Nanobody Design Against a HEAT Repeat Protein from Priestia

The target is a HEAT repeat domain-containing protein from Priestia, possibly a single domain of it. The site lies across several helices and mixes hydrophobic and charged side chains.

Target sequence: MLLDKLKKELNNGGLENALDTIEKIGLMQDYTTVPTLINYLVSTNNNMLRDALAIALADIGDHQAIEPLIGLLKSPKTLKSRGTLLYALESFNCSNYAELITELLFENNFEVSRQAFILLEAQMLHISNDVKTECIKRIKQELRKTPDKVQFLTESIDLFLDN

Starting nanobody (VHH): QVQLVESGGGLVQAGGSLRLSCAASGRIPSNYVVGWFRQAPGKERDIVAAIVLRPPMTYYADSVKGRFTISRDNAKNTVYLQMNSLKPEDTAVYYCNAAPLSSSEYSSRGSWGQGTQVTVSS

Here is the predicted structure of the unmutated complex.
């Protein structure tokens, strides 16, 4: 069983093999693996392993992954690796977290700010008008402080206005 | 899967310019990152520049800022890297990549080209 293989590979320090096994688990869409994958996702300090687990959970699409993925966006240990977490969240309805995702637009990391924009666009039909108004207000505040990001932040405001 | 073909490499003297092209066999989605990477002998493959159309963003490594310009021609399914003020340390094989993530090394969702050699003589 692929899950038993993964457990052995992680215990023996076989990272390359473990990454390959995780990809296979995700492609098979075996939702029974989800609780175990989530436990590894939240416990690992290895960015490559976390990224592979997040992608596999997105491939499976089980809603159990939403809260763990969101929680990791707030964790200090993911400061350098949040772009893949945001990419994974595109497979889910996480519109309740629109304000958190809006804060990630302001990151100086190219992948994080880009993926935050893409994720907000995917969620837009489920975001309430009150929340959209608060997000726009927050983006306008940041725009005044970062004139070198005018094009990107203006597009981000338009995203909320045009939807 | 979209196929990518790099061209425009060659030998050039320091201070010179080259324009690299990355031609795609089909349309690249507007939210994909198209990036240029380079690998010098004995070194890891490093990102040089990247472009996304939606949202409209570009990225440049610190070592190339102000000298290199990335651009995209959607009508031709082609991404360009204009390289000015070339230095010997820019010598490398340059690769084009198109993927939904800029860190697509562990994902089979991206496409790579075959590479084009750039050699800058002092």
């Amino acid at each position: 069983m692929l899950l038993d293989k993964l457990k052995k590979e992680l215990n023996n320090g076989g990272l390359e093999n473990a990454l390959d096994t995780i990809e296979k688990i995700g492609l098979m869409q075996d939702y029974t693996t989800v609780p175990t994958l989530i436990n590894y996702l939240v416990s690992t300090n290895n960015n490559m392993l976390r990224d592979a687990l997040a992608i596999a959970l997105a491939d499976i699409g089980d809603h159990q992954a939403i809260e763990p993925l969101i929680g990791l966006l707030k964790s200090p240990k993911t400061l350098k690796s949040r772009g893949t977490l945001l990419y994974a969240l595109e497979s889910f309805n996480c519109s309740n977290y629109a304000e958190l995702i809006t804060e990630l637009l302001f990151e100086n990391n190219f992948e994080v700010s880009r993926q935050a924009f893409i994720l907000l666009e995917a969620q837009m039909l489920h975001i309430s008008n009150d929340v959209k108004t608060e997000c726009i207000k927050r983006i306008k505040q940041e725009l005044r402080k970062t004139p070198d990001k005018v094009q990107f932040l203006t597009e981000s405001i338009d995203l909320f206005l045009d939807n | 899967q979209v196929q990518l073909v790099e061209s425009g490499g060659g030998l050039v003297q320091a201070g010179g310019s080259l324009r690299l092209s990355c031609a795609a066999s089909g349309r690249i989605p507007s939210n994909y990152v198209v990036g240029w990477f380079r690998q010098a002998p004995g070194k890891e493959r490093d990102i040089v520049a990247a472009i996304v159309l939606r949202p409209p963003m570009t990225y440049y490594a610190d070592s190339v800022k102000g000298r290199f310009t990335i651009s995209r021609d959607n009508a031709k399914n082609t991404v360009y890297l204009q390289m000015n003020s070339l230095k010997p340390e820019d010598t490398a094989v340059y690769y084009c990549n198109a993927a939904p993530l800029s860190s697509s090394e562990y994902s089979s969702r991206g496409s790579w080209g075959q590479g084009t050699q750039v050699t800058v003589s002092s």

All structures and outcomes here are computed, and none has been measured experimentally. Numbering is sequential along each chain and follows no antibody scheme. Every mutation is in the binder, and each design is compared with its parent, the best design so far.

1. Could Arg54 to Gly with Leu101 to Phe give the binder a tighter hold? Result: No, the predicted hold is far looser. In the parent, Arg54 in CDR2 rests on target Phe117 and forms a salt bridge with Glu121, while Leu101 in CDR3 lies against target Thr84 and Tyr87. The variant cannot be placed reliably. Glycine cannot keep the salt bridge, but either mutation could be responsible. The parent stays.

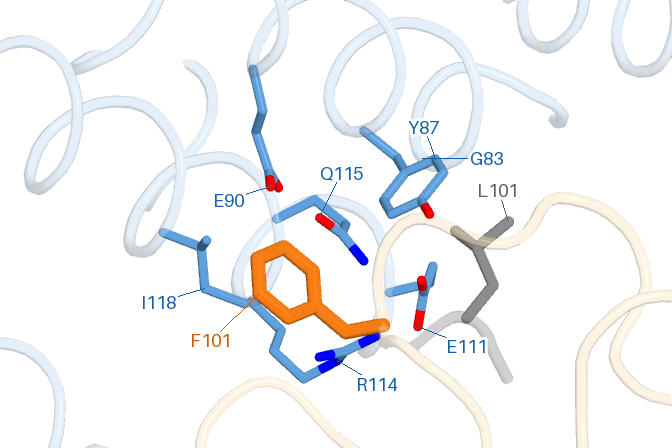
Leu101 to Phe, laid onto the parent's pose, with the old side chain gray, the new one orange and target residues, including Tyr87 and Gln115, blue. Dashes in these pictures mark polar contacts in a single prediction; only those that persist from model to model count as bonds in the text.

2. If Arg54 to Thr and Pro100 to Leu go in, is the complex more or less stable? Result: Much less stable in the prediction, so neither is kept. Pro100 in CDR3 normally meets target Tyr87, with backbone hydrogen bonds to Arg114 and Gln115. No dependable pose emerges. Threonine lacks arginine's reach and charge, and losing proline may loosen the loop.

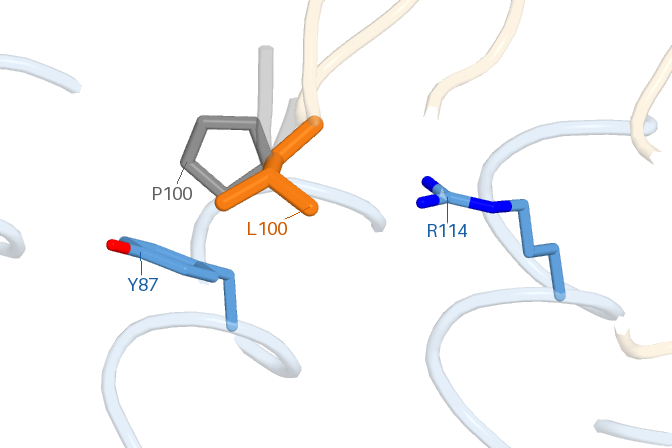
Pro100 to Leu, with target Tyr87 and Arg114.

3. Do Tyr59 to Val and Tyr106 to Ile weaken or strengthen the grip? Result: They greatly weaken the modelled grip and are dropped. In the parent, Tyr59 in CDR2 leans on target Phe110, and Tyr106 in CDR3 grazes target Met48. The new contacts are uncertain, so the cost cannot be assigned to either lost ring.

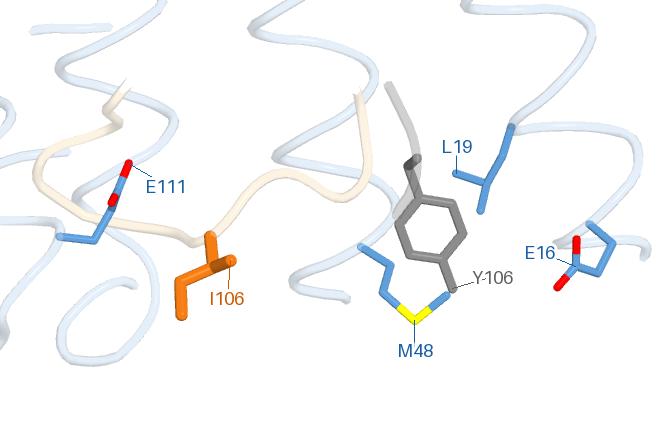
Tyr106 to Ile, laid onto the parent's pose, with target Glu16, Leu19 and Met48.

4. Do Leu101 to Ile and Glu105 to Tyr leave the target bound more firmly? Result: Yes, firmer binding is predicted, and both carry forward. Ile101 keeps target Thr84 and trades Tyr87 for Gly83, Glu111 and Gln115. Glu105 in CDR3 has no steady partner, whereas Tyr105 reaches target Leu19, Asp51, Ala52 and Ile55. Binder Arg109 also gains a salt bridge to target Glu16. Covering a largely hydrophobic patch plausibly helps, though neither mutation is tested alone.

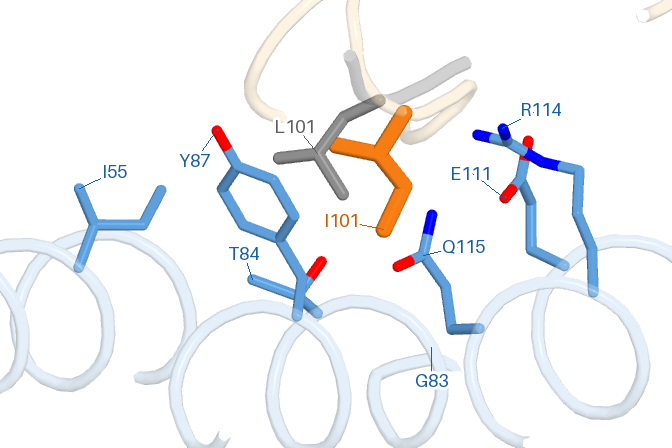
Leu101 to Ile, with target Gly83, Thr84, Tyr87, Glu111 and Gln115.

5. What is the verdict on Pro55 to Glu, Tyr59 to Met and Pro100 to His? Result: Unfavourable, with far weaker predicted binding. The parent, which stays, nests Pro55 of CDR2 among target Arg114, Phe117, Ile118 and Phe152. Its Tyr59 meets target Phe110, and its Pro100 meets target Tyr87. The variant has no trustworthy pose, but glutamate may suit that greasy pocket poorly, and replacing two prolines may unsettle the loops.

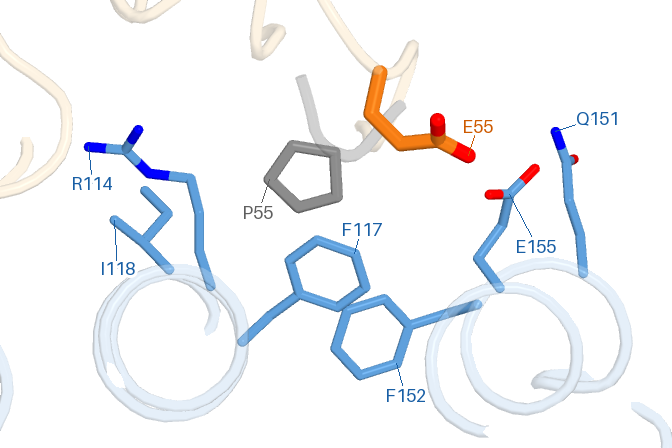
Pro55 to Glu, laid onto the parent's pose, with target Arg114, Phe117, Ile118 and Phe152.

6. In which direction does Tyr105 to Phe push binding? Result: Downward in the prediction, so tyrosine stays. Phe105 keeps target Ala52 and Ile55 but loses Leu19 and Asp51, and binder Arg109 loses its bridge to target Glu16. The hydroxyl may help seat an aromatic ring here, although a differently shaped side chain might not need one.

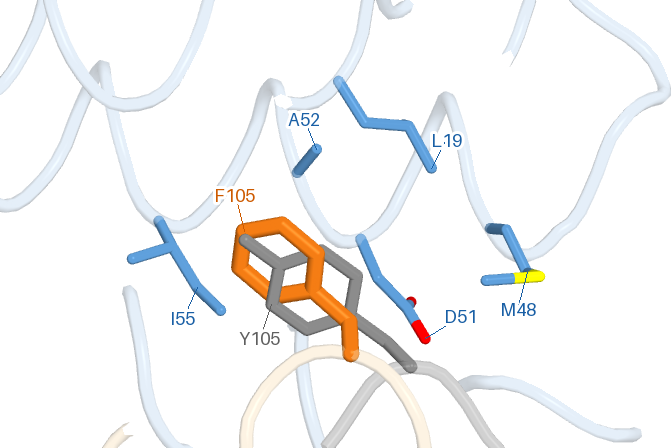
Tyr105 to Phe, with target Leu19, Asp51, Ala52 and Ile55.

7. Could Ser102 to Leu tighten the hold? Result: Yes, the computed hold is tighter, and this becomes the parent. Both residues at this CDR3 position touch target Glu111 and hydrogen-bond to it through the backbone. These unchanged contacts do not explain the gain.

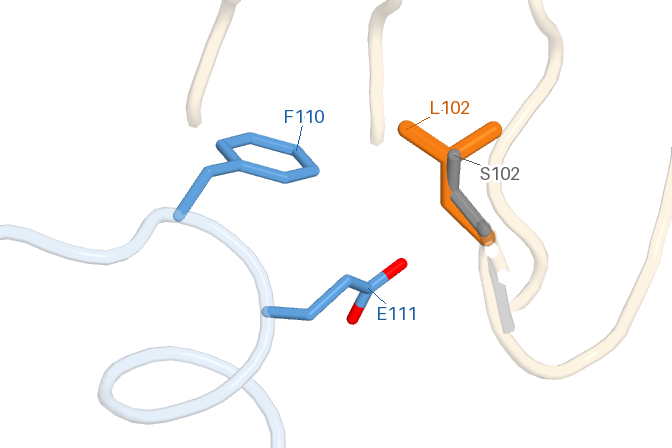
Ser102 to Leu, with target Phe110 and Glu111.

8. With Tyr59 to Met, is the complex more or less stable? Result: About equally stable as modelled, so the parent stays. Methionine covers target Phe110 as tyrosine does, while binder Ile101 slips off target Gly83. A long hydrophobic side chain seems sufficient, which points to the proline replacements as the likelier problem in design 5.

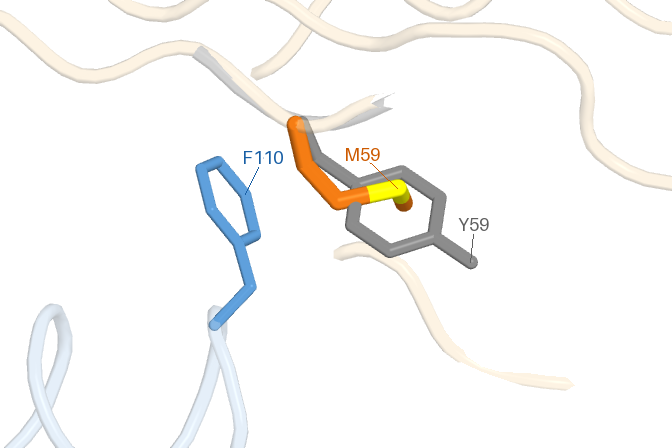
Tyr59 to Met, with target Phe110.

9. Does Ser108 to Met weaken or strengthen the grip? Result: Neither, as the predicted grip is essentially unchanged, and serine stays. Ser108 in CDR3 only brushes target Met48, whereas methionine lies against target Glu16, Leu19 and Met48. However, binder Ile101 loses target Tyr87, and binder Arg109 loses its bridge to target Glu16. The gains and losses may cancel.

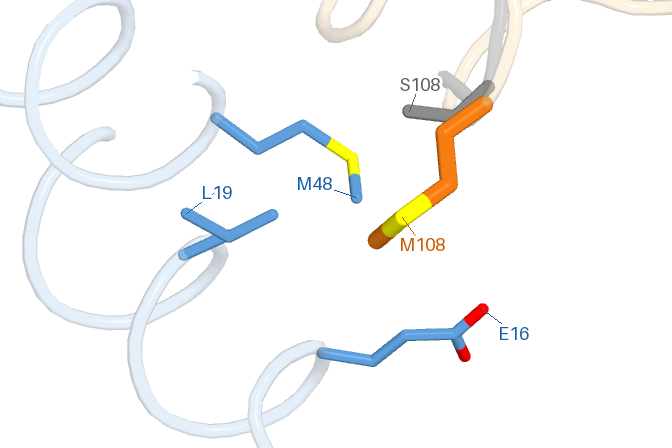
Ser108 to Met, with target Glu16, Leu19 and Met48.

10. Do Val52 to Ser and Leu102 to Phe leave the target bound more firmly? Result: No, about as firmly in the model, and the parent stays. Ser52 in CDR2 keeps valine's contact with target Arg114 and adds a hydrogen bond to it, while binder Ala50 gains target Phe110. Phe102 merely skims target Glu111, losing leucine's backbone bond, and binder Ile101 loses target Gly83 and Glu111. The effects may offset each other.

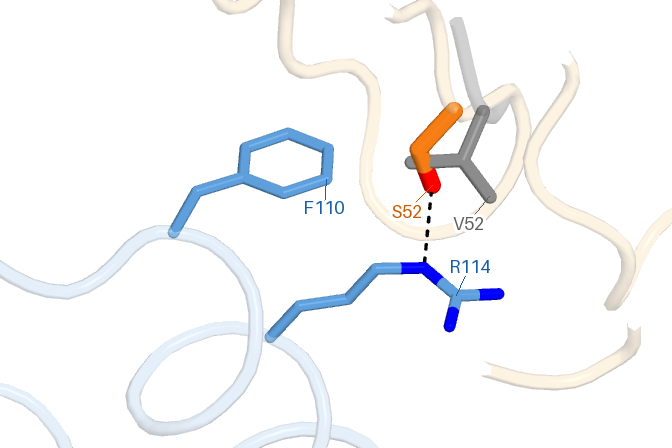
Val52 to Ser, with target Phe110 and Arg114.

11. What is the verdict on Val52 to Ser, Ser103 to Gly and Ser108 to Arg? Result: Favourable, as predicted binding improves, and all three carry forward. Ser52 again adds a hydrogen bond to target Arg114. Gly103 in CDR3 gives up only faint contacts with target Asp51 and Thr84. Arg108 meets target Met48 more fully than serine and forms a salt bridge with Glu16. Both new polar interactions are plausible contributors, but no mutation is isolated.

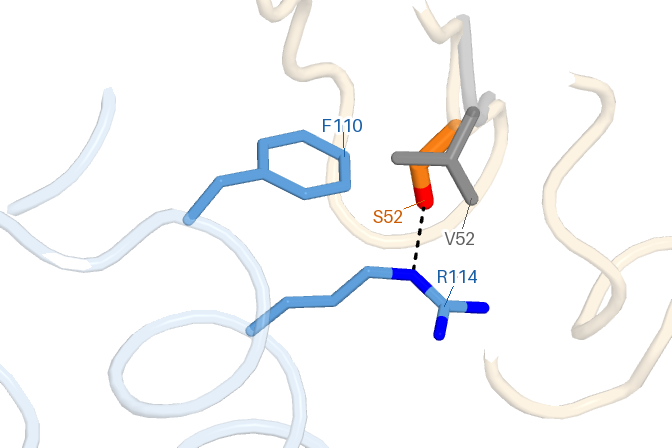
Val52 to Ser, shown beside target Phe110 and Arg114.

12. In which direction do Asn31 to Tyr, Met57 to Phe and Arg109 to His push binding? Result: Sharply downward in the prediction, so none is kept. Position 31 in CDR1 retains its backbone bond to target Arg114. Phe57 in CDR2 keeps target Phe110 and Phe152 but loses Arg114. In CDR3, Arg109 bridges target Glu16, Asp20 and Glu23, whereas His109 turns to target Tyr87. Losing those charge pairs is one likely cost.

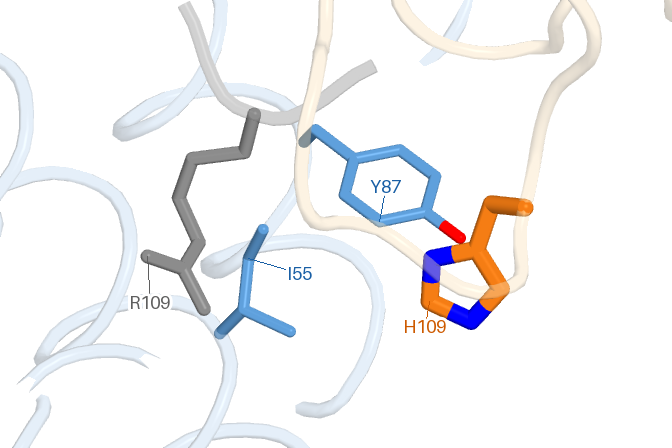
Arg109 to His, with the parent laid onto the new pose, beside target Ile55 and Tyr87.

13. Could Ala50 to Gly, Ile101 to Tyr and Tyr105 to Gly give a tighter hold? Result: No, a looser hold is expected, and the parent stays. Gly50 in CDR2 loses target Phe110. Tyr101 keeps target Thr84 and Gln115 and swaps Gly83 for Tyr87. Gly105 forfeits a hydrogen bond to target Glu23 and contacts with Met48, Asp51, Ala52 and Ile55. Uncovering these surfaces probably hurts, though the three effects cannot be separated.

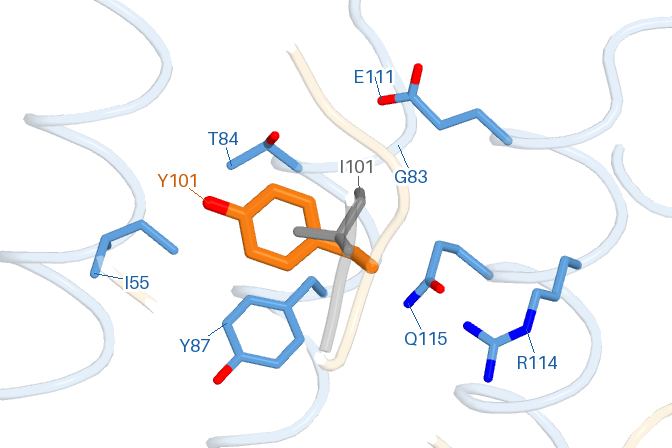
Ile101 to Tyr, with target Gly83, Thr84, Tyr87 and Gln115.

14. With Leu102 to Phe and Tyr105 to Leu, is the complex more or less stable? Result: More stable as computed, and both carry forward. The parent's Leu102 now only grazes target Glu111, while in the variant both Phe102 and Gly103 form backbone hydrogen bonds to it. Leu105 keeps target Met48, Asp51 and Ala52 but releases Glu23 and Ile55, and binder Ser104 gains a hydrogen bond to the backbone of target Asn47. The loop may settle better as a whole, with neither mutation earning sole credit.

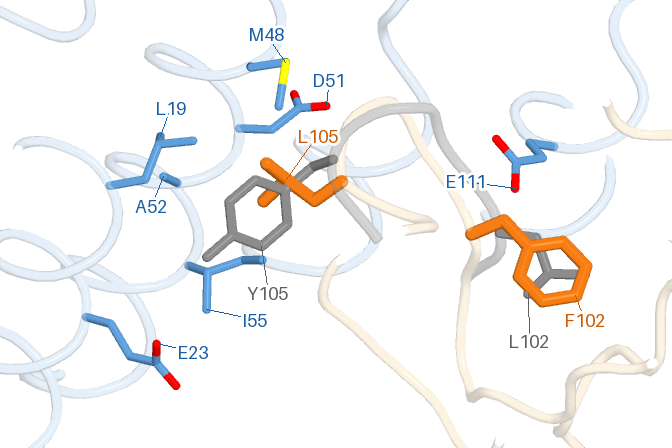
Tyr105 to Leu and Leu102 to Phe, with target Met48, Asp51, Ala52 and Glu111.

15. Do Arg54 to Phe, Pro56 to Lys and Met57 to Tyr weaken or strengthen the grip? Result: They greatly weaken the predicted grip, and the parent stays. Phe54 still touches target Phe117 but loses the salt bridges to Glu121 and Glu155. Lys56, also in CDR2, exchanges proline's fit against target Gln151 and Glu155 for a backbone bond to Glu155. Tyr57 hydrogen-bonds to target Ser113 but loses Phe152. The new bonds apparently do not repay the lost charge pairing and packing.

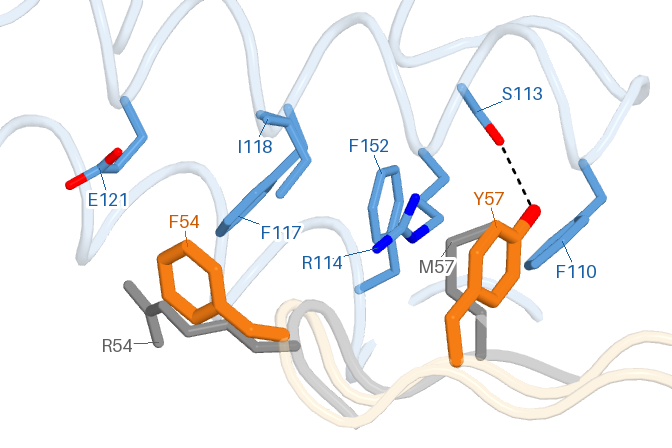
Arg54 to Phe and Met57 to Tyr, with target Ser113, Phe117, Glu121 and Phe152.

The best overall is design 14, which has a confidently modelled interface and is predicted to bind far better than the start. It carries Val52 to Ser, Leu101 to Ile, Ser102 to Phe, Ser103 to Gly, Glu105 to Leu and Ser108 to Arg.

Final sequence: QVQLVESGGGLVQAGGSLRLSCAASGRIPSNYVVGWFRQAPGKERDIVAAISLRPPMTYYADSVKGRFTISRDNAKNTVYLQMNSLKPEDTAVYYCNAAPIFGSLYSRRGSWGQGTQVTVSS

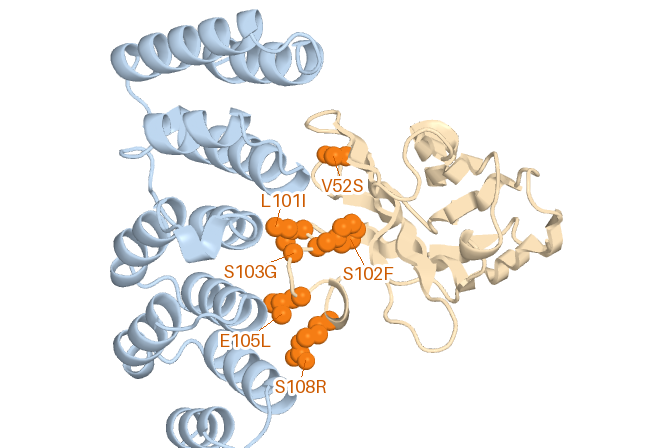
The final complex, with the target pale blue, the binder pale orange and side chains that differ from the start as orange spheres.

The predictions favor a binder that covers target Phe110 with Val33, Ala50, Met57 and Tyr59, with methionine tolerated at 59. Binder Pro55 and Pro56 fit the surface around target Phe152 and Glu155, and binder Arg54 supplies a positive charge for target Glu121 and Glu155. Target Arg114 is met by binder Ser52 and by backbone bonds from binder Asn31 and Pro100.

In CDR3, they favor isoleucine at 101 near target Tyr87, a bulky hydrophobic residue at 102, and backbone bonds from 102 and 103 to target Glu111. Binder Ser104 hydrogen-bonds to target Asn47 and Asp51, while leucine or tyrosine at 105 covers the patch around target Ala52. Arginine at 108 or 109 suits the target's acidic Glu16, Asp20 and Glu23.

The predictions argue against phenylalanine at binder position 105. They also discourage replacing binder Arg54, Arg109 or the interface prolines, and cutting positions 50 and 105 down to glycine, although those warnings rest on combined mutations.